Designing an antibody Fv against a DUF6876 domain-containing protein from Aquimarina

The binder covers a largely helical surface of this target, where acidic and hydrophobic side chains lie beside short strands and a loop. All structures and binding effects here are computed, judged from how a model rates each predicted interface, and none is measured.

Target: MKSKQFILNQLASCKNSSNIYYHYLTEAYYTNGIIQLAELCECDWFINEALVICELFKDLVPFITIDFKKTDNNSKVIYSDGAAKELYRKEYNITNFPLDKQRLFFCNNTLQLPNEL

Starting design: VH: EVQLVESGGGLVQPGGSLRLSCAASGFTSSYDVTHWVRQAPGKGLEWVASILESLDFTSYADSVKGRFTISADTSKNTAYLQMNSLRAEDTAVYYCARLSPPSGSHFFHDVKKIYWGQGTLVTVSS VL: DIQMTQSPSSLSASVGDRVTITCRASQSRRNNVAWYQQKPGKAPKLLIYSATYRPSGVPSRFSGSRSGTDFTLTISSLQPEDFATYYCQQRRSLLVMTFGQGTKVEIK

Here is the predicted structure of the unmutated complex.
């Protein structure tokens, strides 16, 4: 696991990825920035679940914001539409995630980092 | 290895009720979706209902909505189909099917896997 | 309102023949079609998913393709074990799907 500052610097460098990848379970796409996040933070669980939940809502709303945050004893992930209406939330027993927060976007059937939009 | 075993089929009168079970072994339940698919004698496949067990999201075909309820007990690795107000046209073999990523694969390269039980016969007849 | 129109409903063929089965989706923006094989008294078996992808363990003579809203299953050289009924299936979401009416492939 890399330091928090190293991770933040690496993620900030992910911009406008021209390469997208296919997630066979959900039939959706994800960017190189998502691969970097998964590798740097060892968070396959977060990416897989985000893709699954977004698949359930993608025909209802054109844009989904995914917000991971650490809490006192747990972590939570909140899914919102583009107008800040909450769609879904879930709490997790994740204590070793290296970042205090992380936002993702899902639109055009693609999961990506905010700076890749 | 993964196994799905349906049970609970049988003969029932119109207007009656049955509860089907789909017992699973060798699965995690994190992202798994359980489907019920039926096939009337001599007819094609018809989707009936689905549940995403970890999140308790459900969907139903129009033909069964309001009469059938899908549920799951993750502690028992078992999904259920409660069938009420049964009609003659509900006569079919009922299959359960489970969509699950393969164990140990990278999340970005998961190969879609679907597993099927052998079916249980429901006959609705006077 | 999704409709899957599968054709033909049946066909007769000999071993070695090339067989083509077509499903038309009323509307689809995605490669969200799968193909299943079913033999009498057995559960369906997945042959193709995402329109063109063949799972490991499925013989290479099975292939899928797409042209617009038309999805095609091709068996390049029919084998004795391929006499079965074939279904296309469209998935709107993880939780919602529709099957075509099926194509019975019979020995000539």
């Amino acid at each position: 696991m890399k330091s928090k500052q190293f991770i933040l610097n690496q993620l900030a460098s992910c911009k406008n990825s021209s390469n997208i990848y296919y997630h066979y379970l959900t039939e959706a796409y994800y960017t190189n920035g998502i691969i970097q996040l998964a590798e740097l933070c060892e968070c396959d669980w977060f990416i897989n679940e985000a893709l699954v939940i977004c698949e359930l809502f993608k025909d209802l709303v054109p844009f989904i914001t995914i917000d991971f945050k650490k809490t006192d004893n747990n972590s939570k992930v909140i899914y919102s539409d583009g107008a800040a209406k909450e769609l879904y939330r879930k709490e997790y027993n994740i204590t070793n995630f290296p970042l205090d927060k992380q936002r993702l976007f899902f639109c055009n059937n693609t999961l990506q980092l905010p700076n890749e939009l | 290895e993964v196994q799905l075993v349906e049970s609970g089929g049988g003969l029932v009168q119109p207007g009656g009720s049955l509860r089907l079970s789909c017992a699973a072994s060798g699965f995690t339940s994190s992202y798994d979706v359980t489907h019920w698919v039926r096939q009337a004698p001599g007819k094609g496949l018809e989707w009936v209902a689905s549940i995403l067990e970890s999140l308790d999201f459900t969907s139903y075909a129009d033909s069964v909505k309001g009469r059938f309820t899908i549920s799951a007990d993750t502690s028992k690795n078992t999904a259920y189909l409660q069938m009420n107000s049964l009609r003659a046209e509900d006569t079919a073999v009922y299959y359960c099917a489970r969509l699950s990523p393969p164990s140990g694969s990278h999340f970005f390269h998961d190969v879609k896997k679907i597993y099927w039980g052998q079916g249980t016969l429901v006959t609705v007849s006077s | 309102d999704i409709q899957m129109t599968q054709s033909p409903s049946s066909l007769s063929a000999s071993v070695g023949d090339r067989v083509t089965i077509t499903c038309r989706a009323s509307q689809s923006r995605r490669n969200n079609v799968a193909w299943y094989q079913q033999k009498p008294g057995k559960a369906p078996k997945l042959l193709i998913y995402s329109a063109t992808y063949r799972p490991s363990g499925v013989p290479s003579r099975f292939s899928g393709s797409r042209s617009g809203t038309d999805f095609t299953l091709t068996i390049s050289s029919l084998q004795p074990e391929d006499f079965a009924t074939y279904y296309c299936q469209q998935r709107r979401s993880l939780l919602v799907m529709t099957f075509g009416q099926g194509t019975k492939v019979e020995i000539k």

Binder residues are marked HC (heavy chain) or LC (light chain), and unmarked residues belong to the target. Numbering is sequential along each chain. Each round modifies the running best and is compared with it.

1. Problem: HC Leu55, in CDR-H2, rests against Ile53. What does the replacement HC L55Y do? Solution: The score is essentially unchanged, so leucine stays. Tyrosine keeps Ile53, reaches Tyr88 and Lys90, and hydrogen-bonds to Glu49. There seems to be room for a ring, but no net benefit.

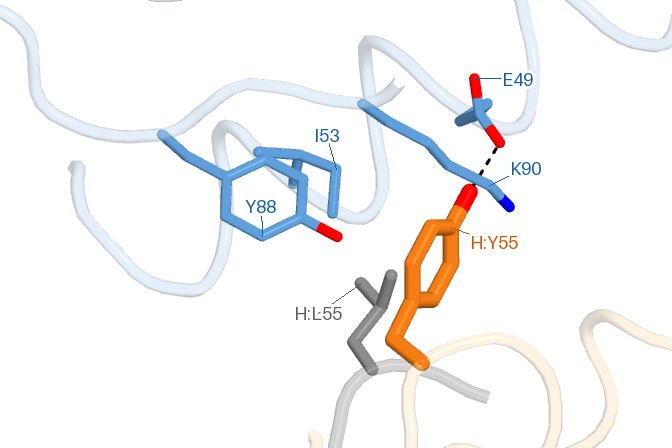
HC L55Y is shown with target Glu49, Ile53, Tyr88 and Lys90, with the old side chain gray, the new one orange and the target's residues blue. Here and below, any dashes link polar atoms that lie close in one sampled model; the description keeps to bonds found in a majority of the models.

2. Problem: HC Asp110, in CDR-H3, grazes Tyr24, and LC Arg91, in CDR-L3, forms a salt bridge with Glu27. How do HC D110M and LC R91K fare together? Solution: No change in affinity is expected, and neither is kept. Methionine meets His23, while lysine preserves the salt bridge, suggesting that either positive side chain can serve Glu27.

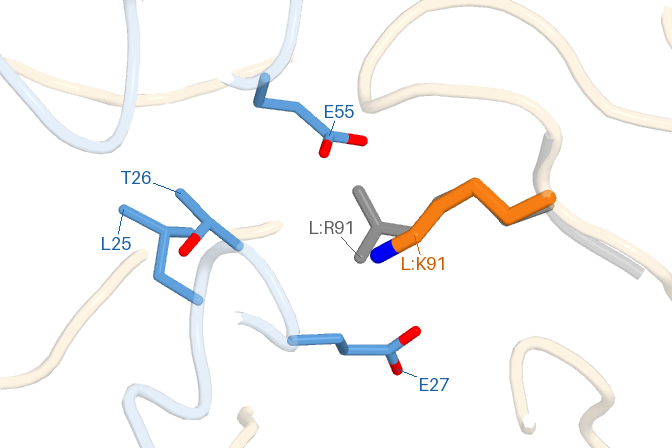
LC R91K is shown with target Leu25, Thr26, Glu27 and Glu55.

3. Problem: HC Leu52, in CDR-H2, only brushes Val52. What follows from HC L52W? Solution: The variant is far inferior by the score and is dropped. The model cannot place it reliably on the target. Tryptophan may be too bulky here, though no contacts are available to confirm that.

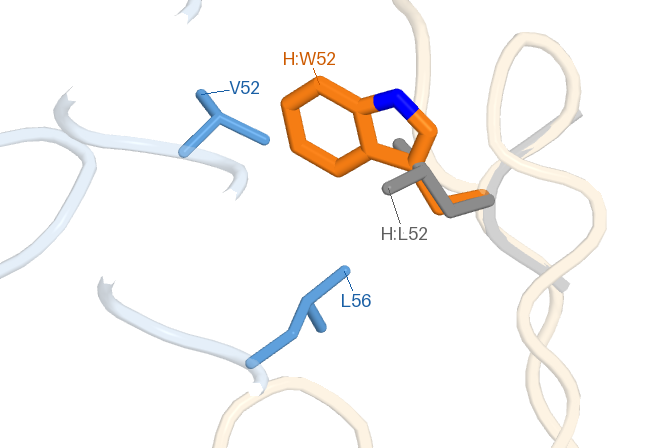
HC L52W, laid onto the earlier design's pose, is shown with target Val52 and Leu56.

4. Problem: HC His106, in CDR-H3, has no consistent partner on the target. What is the effect of HC H106R? Solution: This replacement is expected to enhance affinity and joins the running best. Arginine forms salt bridges with Glu39 and Asp44. Its long, polar side chain probably engages an acidic patch that histidine leaves unused.

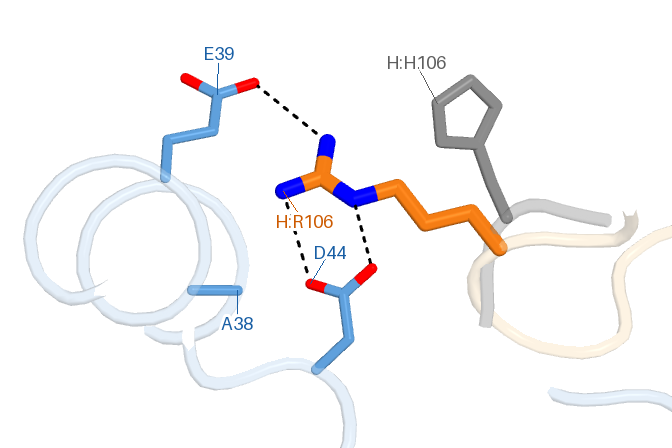
HC H106R is shown with target Ala38, Glu39 and Asp44.

5. Problem: LC Leu94, in CDR-L3, lies against Leu25 and Glu55, and its backbone hydrogen-bonds to Glu55. How does LC L94N compare? Solution: A large reduction in affinity is expected, so leucine remains. No dependable binding arrangement emerges. Asparagine is similar in size but polar, which suggests that this site needs hydrophobic contact.

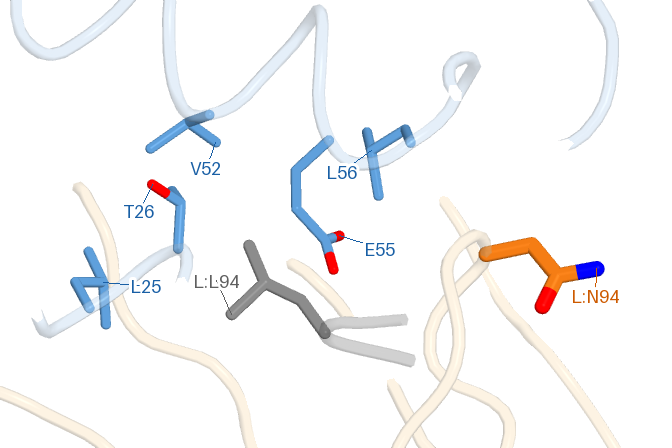
LC L94N, laid onto the earlier design's pose, is shown with target Leu25, Thr26, Val52, Glu55 and Leu56.

6. Problem: HC Phe107, in CDR-H3, contacts Ala38, Asp44, Ile47 and Asn48, with a backbone hydrogen bond to His23. What happens with HC F107L? Solution: The two designs are about level by the score, and the running best stands. Leucine sits among Tyr30, Ala38, Asp44 and Ile47, while the His23 bond and the HC Arg106 bridge to Glu39 disappear. A smaller hydrophobic group apparently suffices.

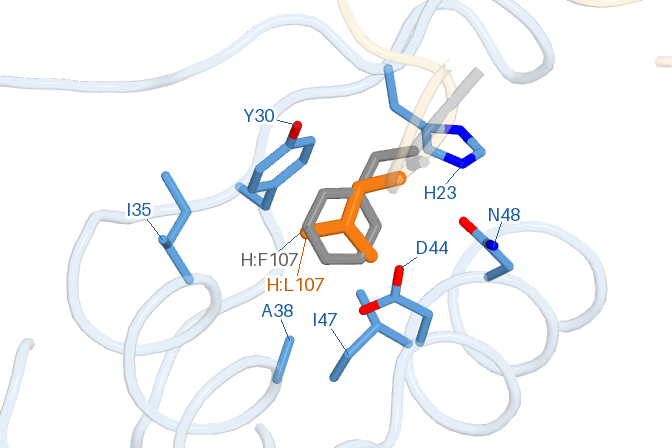
HC F107L is shown with target His23, Tyr30, Ala38, Asp44, Ile47 and Asn48.

7. Problem: In the running best, neighboring HC Phe108 only skims His23. What does HC F108R do? Solution: It is inferior by the score and is set aside. Arginine lies along Tyr30 and Ile35 and pairs with Glu39, which HC Arg106 loses. The salt bridge may simply change hands, although that alone does not explain the decline.

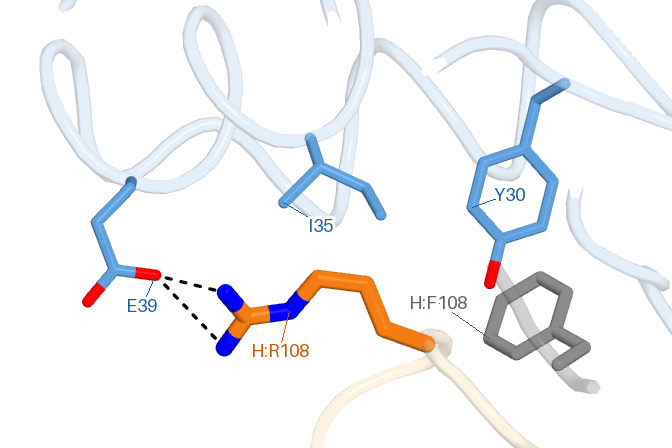
HC F108R, with the old binder laid onto the new pose, is shown with target Tyr30, Ile35 and Glu39.

8. Problem: HC Leu55 now touches Ile53 and Lys90, while HC Phe107 sits by Ala38, Asp44, Ile47 and Asn48. How does HC L55I with HC F107L fare? Solution: The pair is expected to reduce affinity and is not kept. Isoleucine retains only Ile53, leucine meets Tyr30, Asp44 and Ile47, and HC Tyr31 loses Glu49 and Val52. Since HC F107L alone is neutral, isoleucine's different branching is the likelier cause.

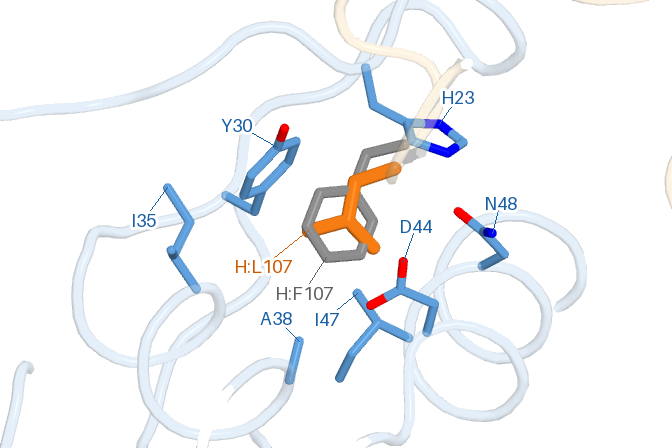
HC F107L is shown with target His23, Tyr30, Ala38, Asp44, Ile47 and Asn48.

9. Problem: HC Lys112, in CDR-H3, pairs with Glu27 in the starting design but has no lasting contact in the running best. HC Phe107 sits as before. What comes of HC F107L with HC K112P? Solution: Far superior by the score, this pair becomes the running best. Proline nestles against Tyr24 and Leu25, and leucine against Tyr30, Ile35, Ala38, Asp44 and Ile47. LC Tyr49 and LC Arg91 gain hydrogen bonds to the backbone of Tyr24 and Leu25, respectively, though HC Arg106 releases Glu39. Given round 6, proline probably drives the gain, perhaps by stiffening CDR-H3, but it is not tested without the leucine.

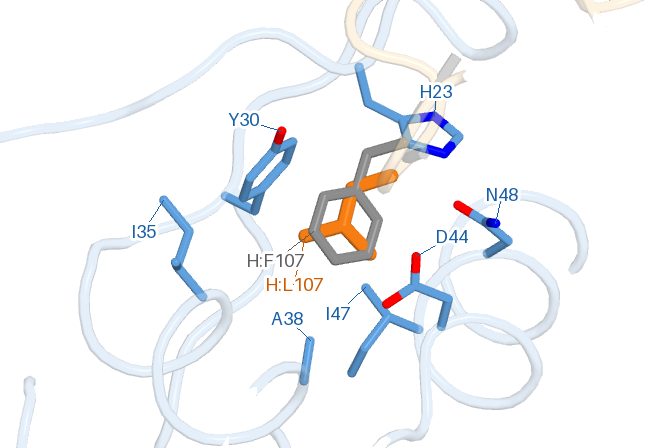
HC F107L is shown with target His23, Tyr30, Ile35, Ala38, Asp44 and Ile47.

10. Problem: HC Phe108 now contacts His23, Leu25 and Asn48, and its backbone hydrogen-bonds to that of Tyr24. What does HC F108R do in this setting? Solution: Predicted affinity hardly moves, and phenylalanine stays. Arginine only grazes Tyr21, Tyr30 and Ile35. HC Arg106 loses Asp44, while the backbones of HC Ser105 and HC Leu107 bond to Asn48 and Asp44, respectively. The loop may compensate by rearranging.

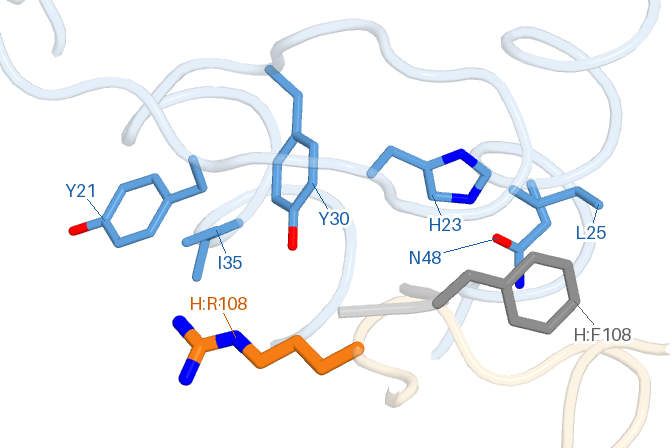
HC F108R is shown with target Tyr21, His23, Leu25, Tyr30, Ile35 and Asn48.

11. Problem: Neither HC Ser100 nor HC Ser105, both in CDR-H3, holds a regular contact with the target. What results from HC S100G with HC S105Q? Solution: The pair is expected to reduce affinity sharply and is discarded. Neither new residue engages the target, and contacts shift elsewhere, with HC Pro101 losing Leu25 and HC Leu107 losing Ile35. An altered loop shape is plausible, but neither replacement can be singled out.

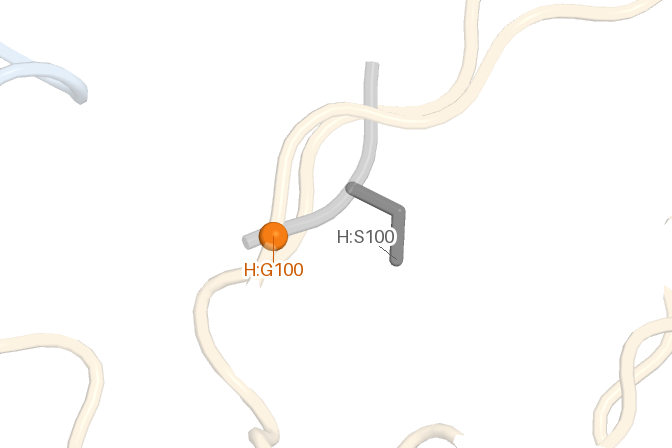
HC S100G is shown, with no target residue close enough to be drawn.

12. Problem: HC Tyr31, in CDR-H1, lies against Glu49 and Val52 and hydrogen-bonds to Glu49. How does HC Y31V compare? Solution: Valine is inferior by the score, so tyrosine stays. It touches Leu25, Glu49 and Val52, but lacks a hydroxyl, and the hydrogen bond is gone. That likely contributes, as may HC Leu107 slipping from Ile35 and Ala38.

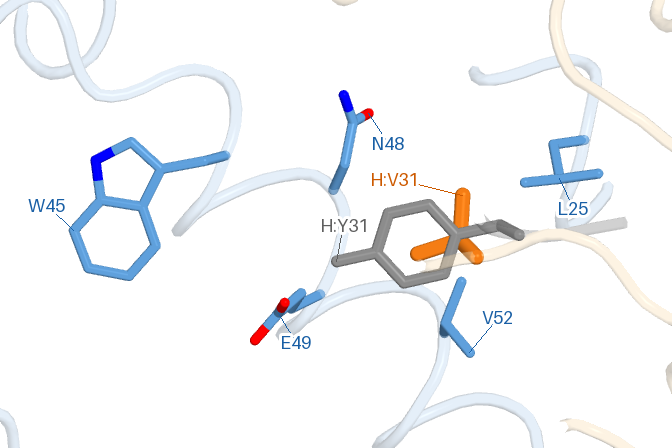
HC Y31V is shown with target Leu25, Trp45, Asn48, Glu49 and Val52.

13. Problem: LC Tyr49, a framework residue, contacts Tyr24 and Glu27 and hydrogen-bonds to the Tyr24 backbone. What is the effect of LC Y49L? Solution: Reduced affinity is expected, and the running best stands. Leucine finds no stable partner, and LC Ser50 loses its packing against Tyr22. The site probably needs tyrosine's reach and hydroxyl.

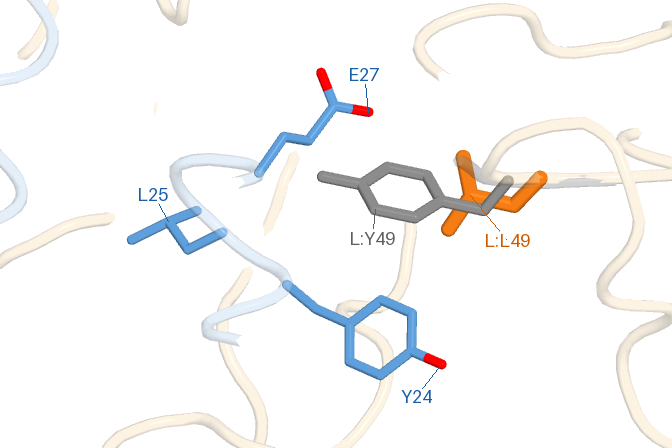
LC Y49L is shown with target Tyr24, Leu25 and Glu27.

14. Problem: HC Tyr31 engages Glu49 and Val52, while LC Arg92, in CDR-L3, lightly touches Glu55 and Asp59. How do HC Y31V and LC R92D fare together? Solution: By the score they are inferior, and neither is kept. Valine meets Asn48, Glu49 and Val52, aspartate grazes Glu55, and HC Arg106 loses Asp44. Valine alone already lowers the score, so the aspartate's share is unclear.

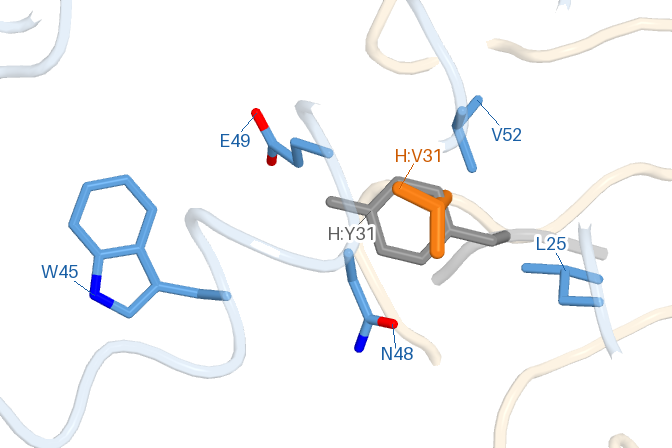
HC Y31V is shown with target Leu25, Trp45, Asn48, Glu49 and Val52.

15. Problem: With the same tyrosine and arginine contacts in place, what do HC Y31D and LC R92S do? Solution: They are expected to reduce affinity greatly and are dropped. Aspartate has no persistent contact, and serine only brushes Asp59. Repulsion from Glu49 could add to the loss of tyrosine's ring and hydroxyl, although neither replacement is tested alone.

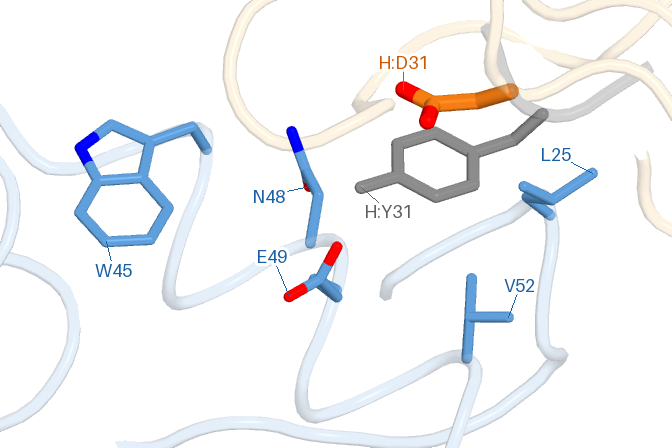
HC Y31D is shown with target Leu25, Trp45, Asn48, Glu49 and Val52.

16. Problem: HC Arg106 lies against Asp44 and forms a salt bridge with it. What happens with HC R106S? Solution: The score is much the same, and arginine is retained. Serine hydrogen-bonds to Asp44. Together with round 4, this suggests that a polar link to Asp44 is useful but need not be charged in this setting.

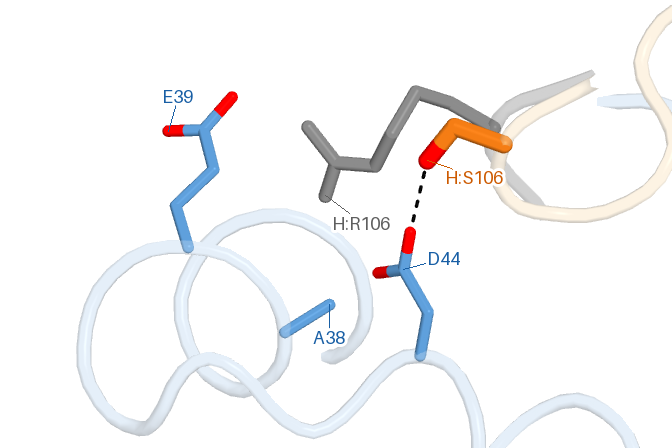
HC R106S is shown with target Ala38, Glu39 and Asp44.

The overall best design comes from round 9 and carries HC H106R, F107L and K112P. It is far superior to the start by the score, and its predicted interface is moderately confident.

Final design: VH: EVQLVESGGGLVQPGGSLRLSCAASGFTSSYDVTHWVRQAPGKGLEWVASILESLDFTSYADSVKGRFTISADTSKNTAYLQMNSLRAEDTAVYYCARLSPPSGSRLFHDVPKIYWGQGTLVTVSS VL: DIQMTQSPSSLSASVGDRVTITCRASQSRRNNVAWYQQKPGKAPKLLIYSATYRPSGVPSRFSGSRSGTDFTLTISSLQPEDFATYYCQQRRSLLVMTFGQGTKVEIK

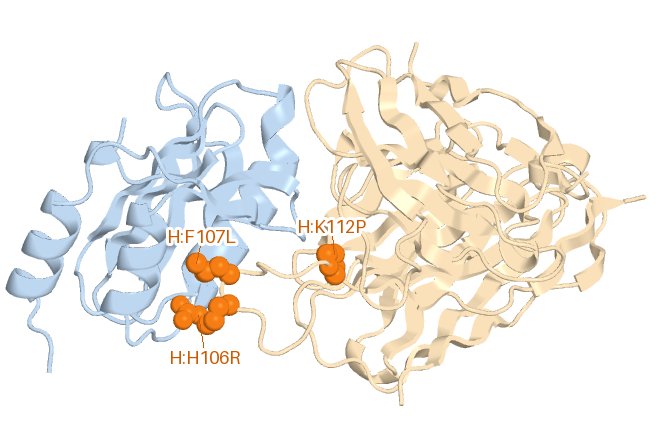
The whole final complex is shown with the target pale blue, the binder pale orange and the side chains that differ from the start as orange spheres.

The predictions favor a binder that grips the target's Tyr24 and Leu25 loop, using proline at HC 112, tyrosine at LC 49 and hydrophobic leucine at LC 94. Along the helices, they favor tyrosine at HC 31 for Glu49 and Val52, leucine or tyrosine at HC 55 for Ile53, and a hydrophobic side chain at HC 107 for Ala38 and Ile47, with leucine as proline's tested partner. Asp44 suits a hydrogen-bond donor at HC 106, and Glu27 a positive side chain at LC 91.

They disfavor tryptophan at HC 52, asparagine at LC 94, leucine at LC 49 and valine at HC 31, while arginine at HC 108 is neutral at best. Aspartate at HC 31, isoleucine at HC 55 and joint replacement of HC Ser100 and HC Ser105 also look unfavorable, though that evidence comes only from paired replacements.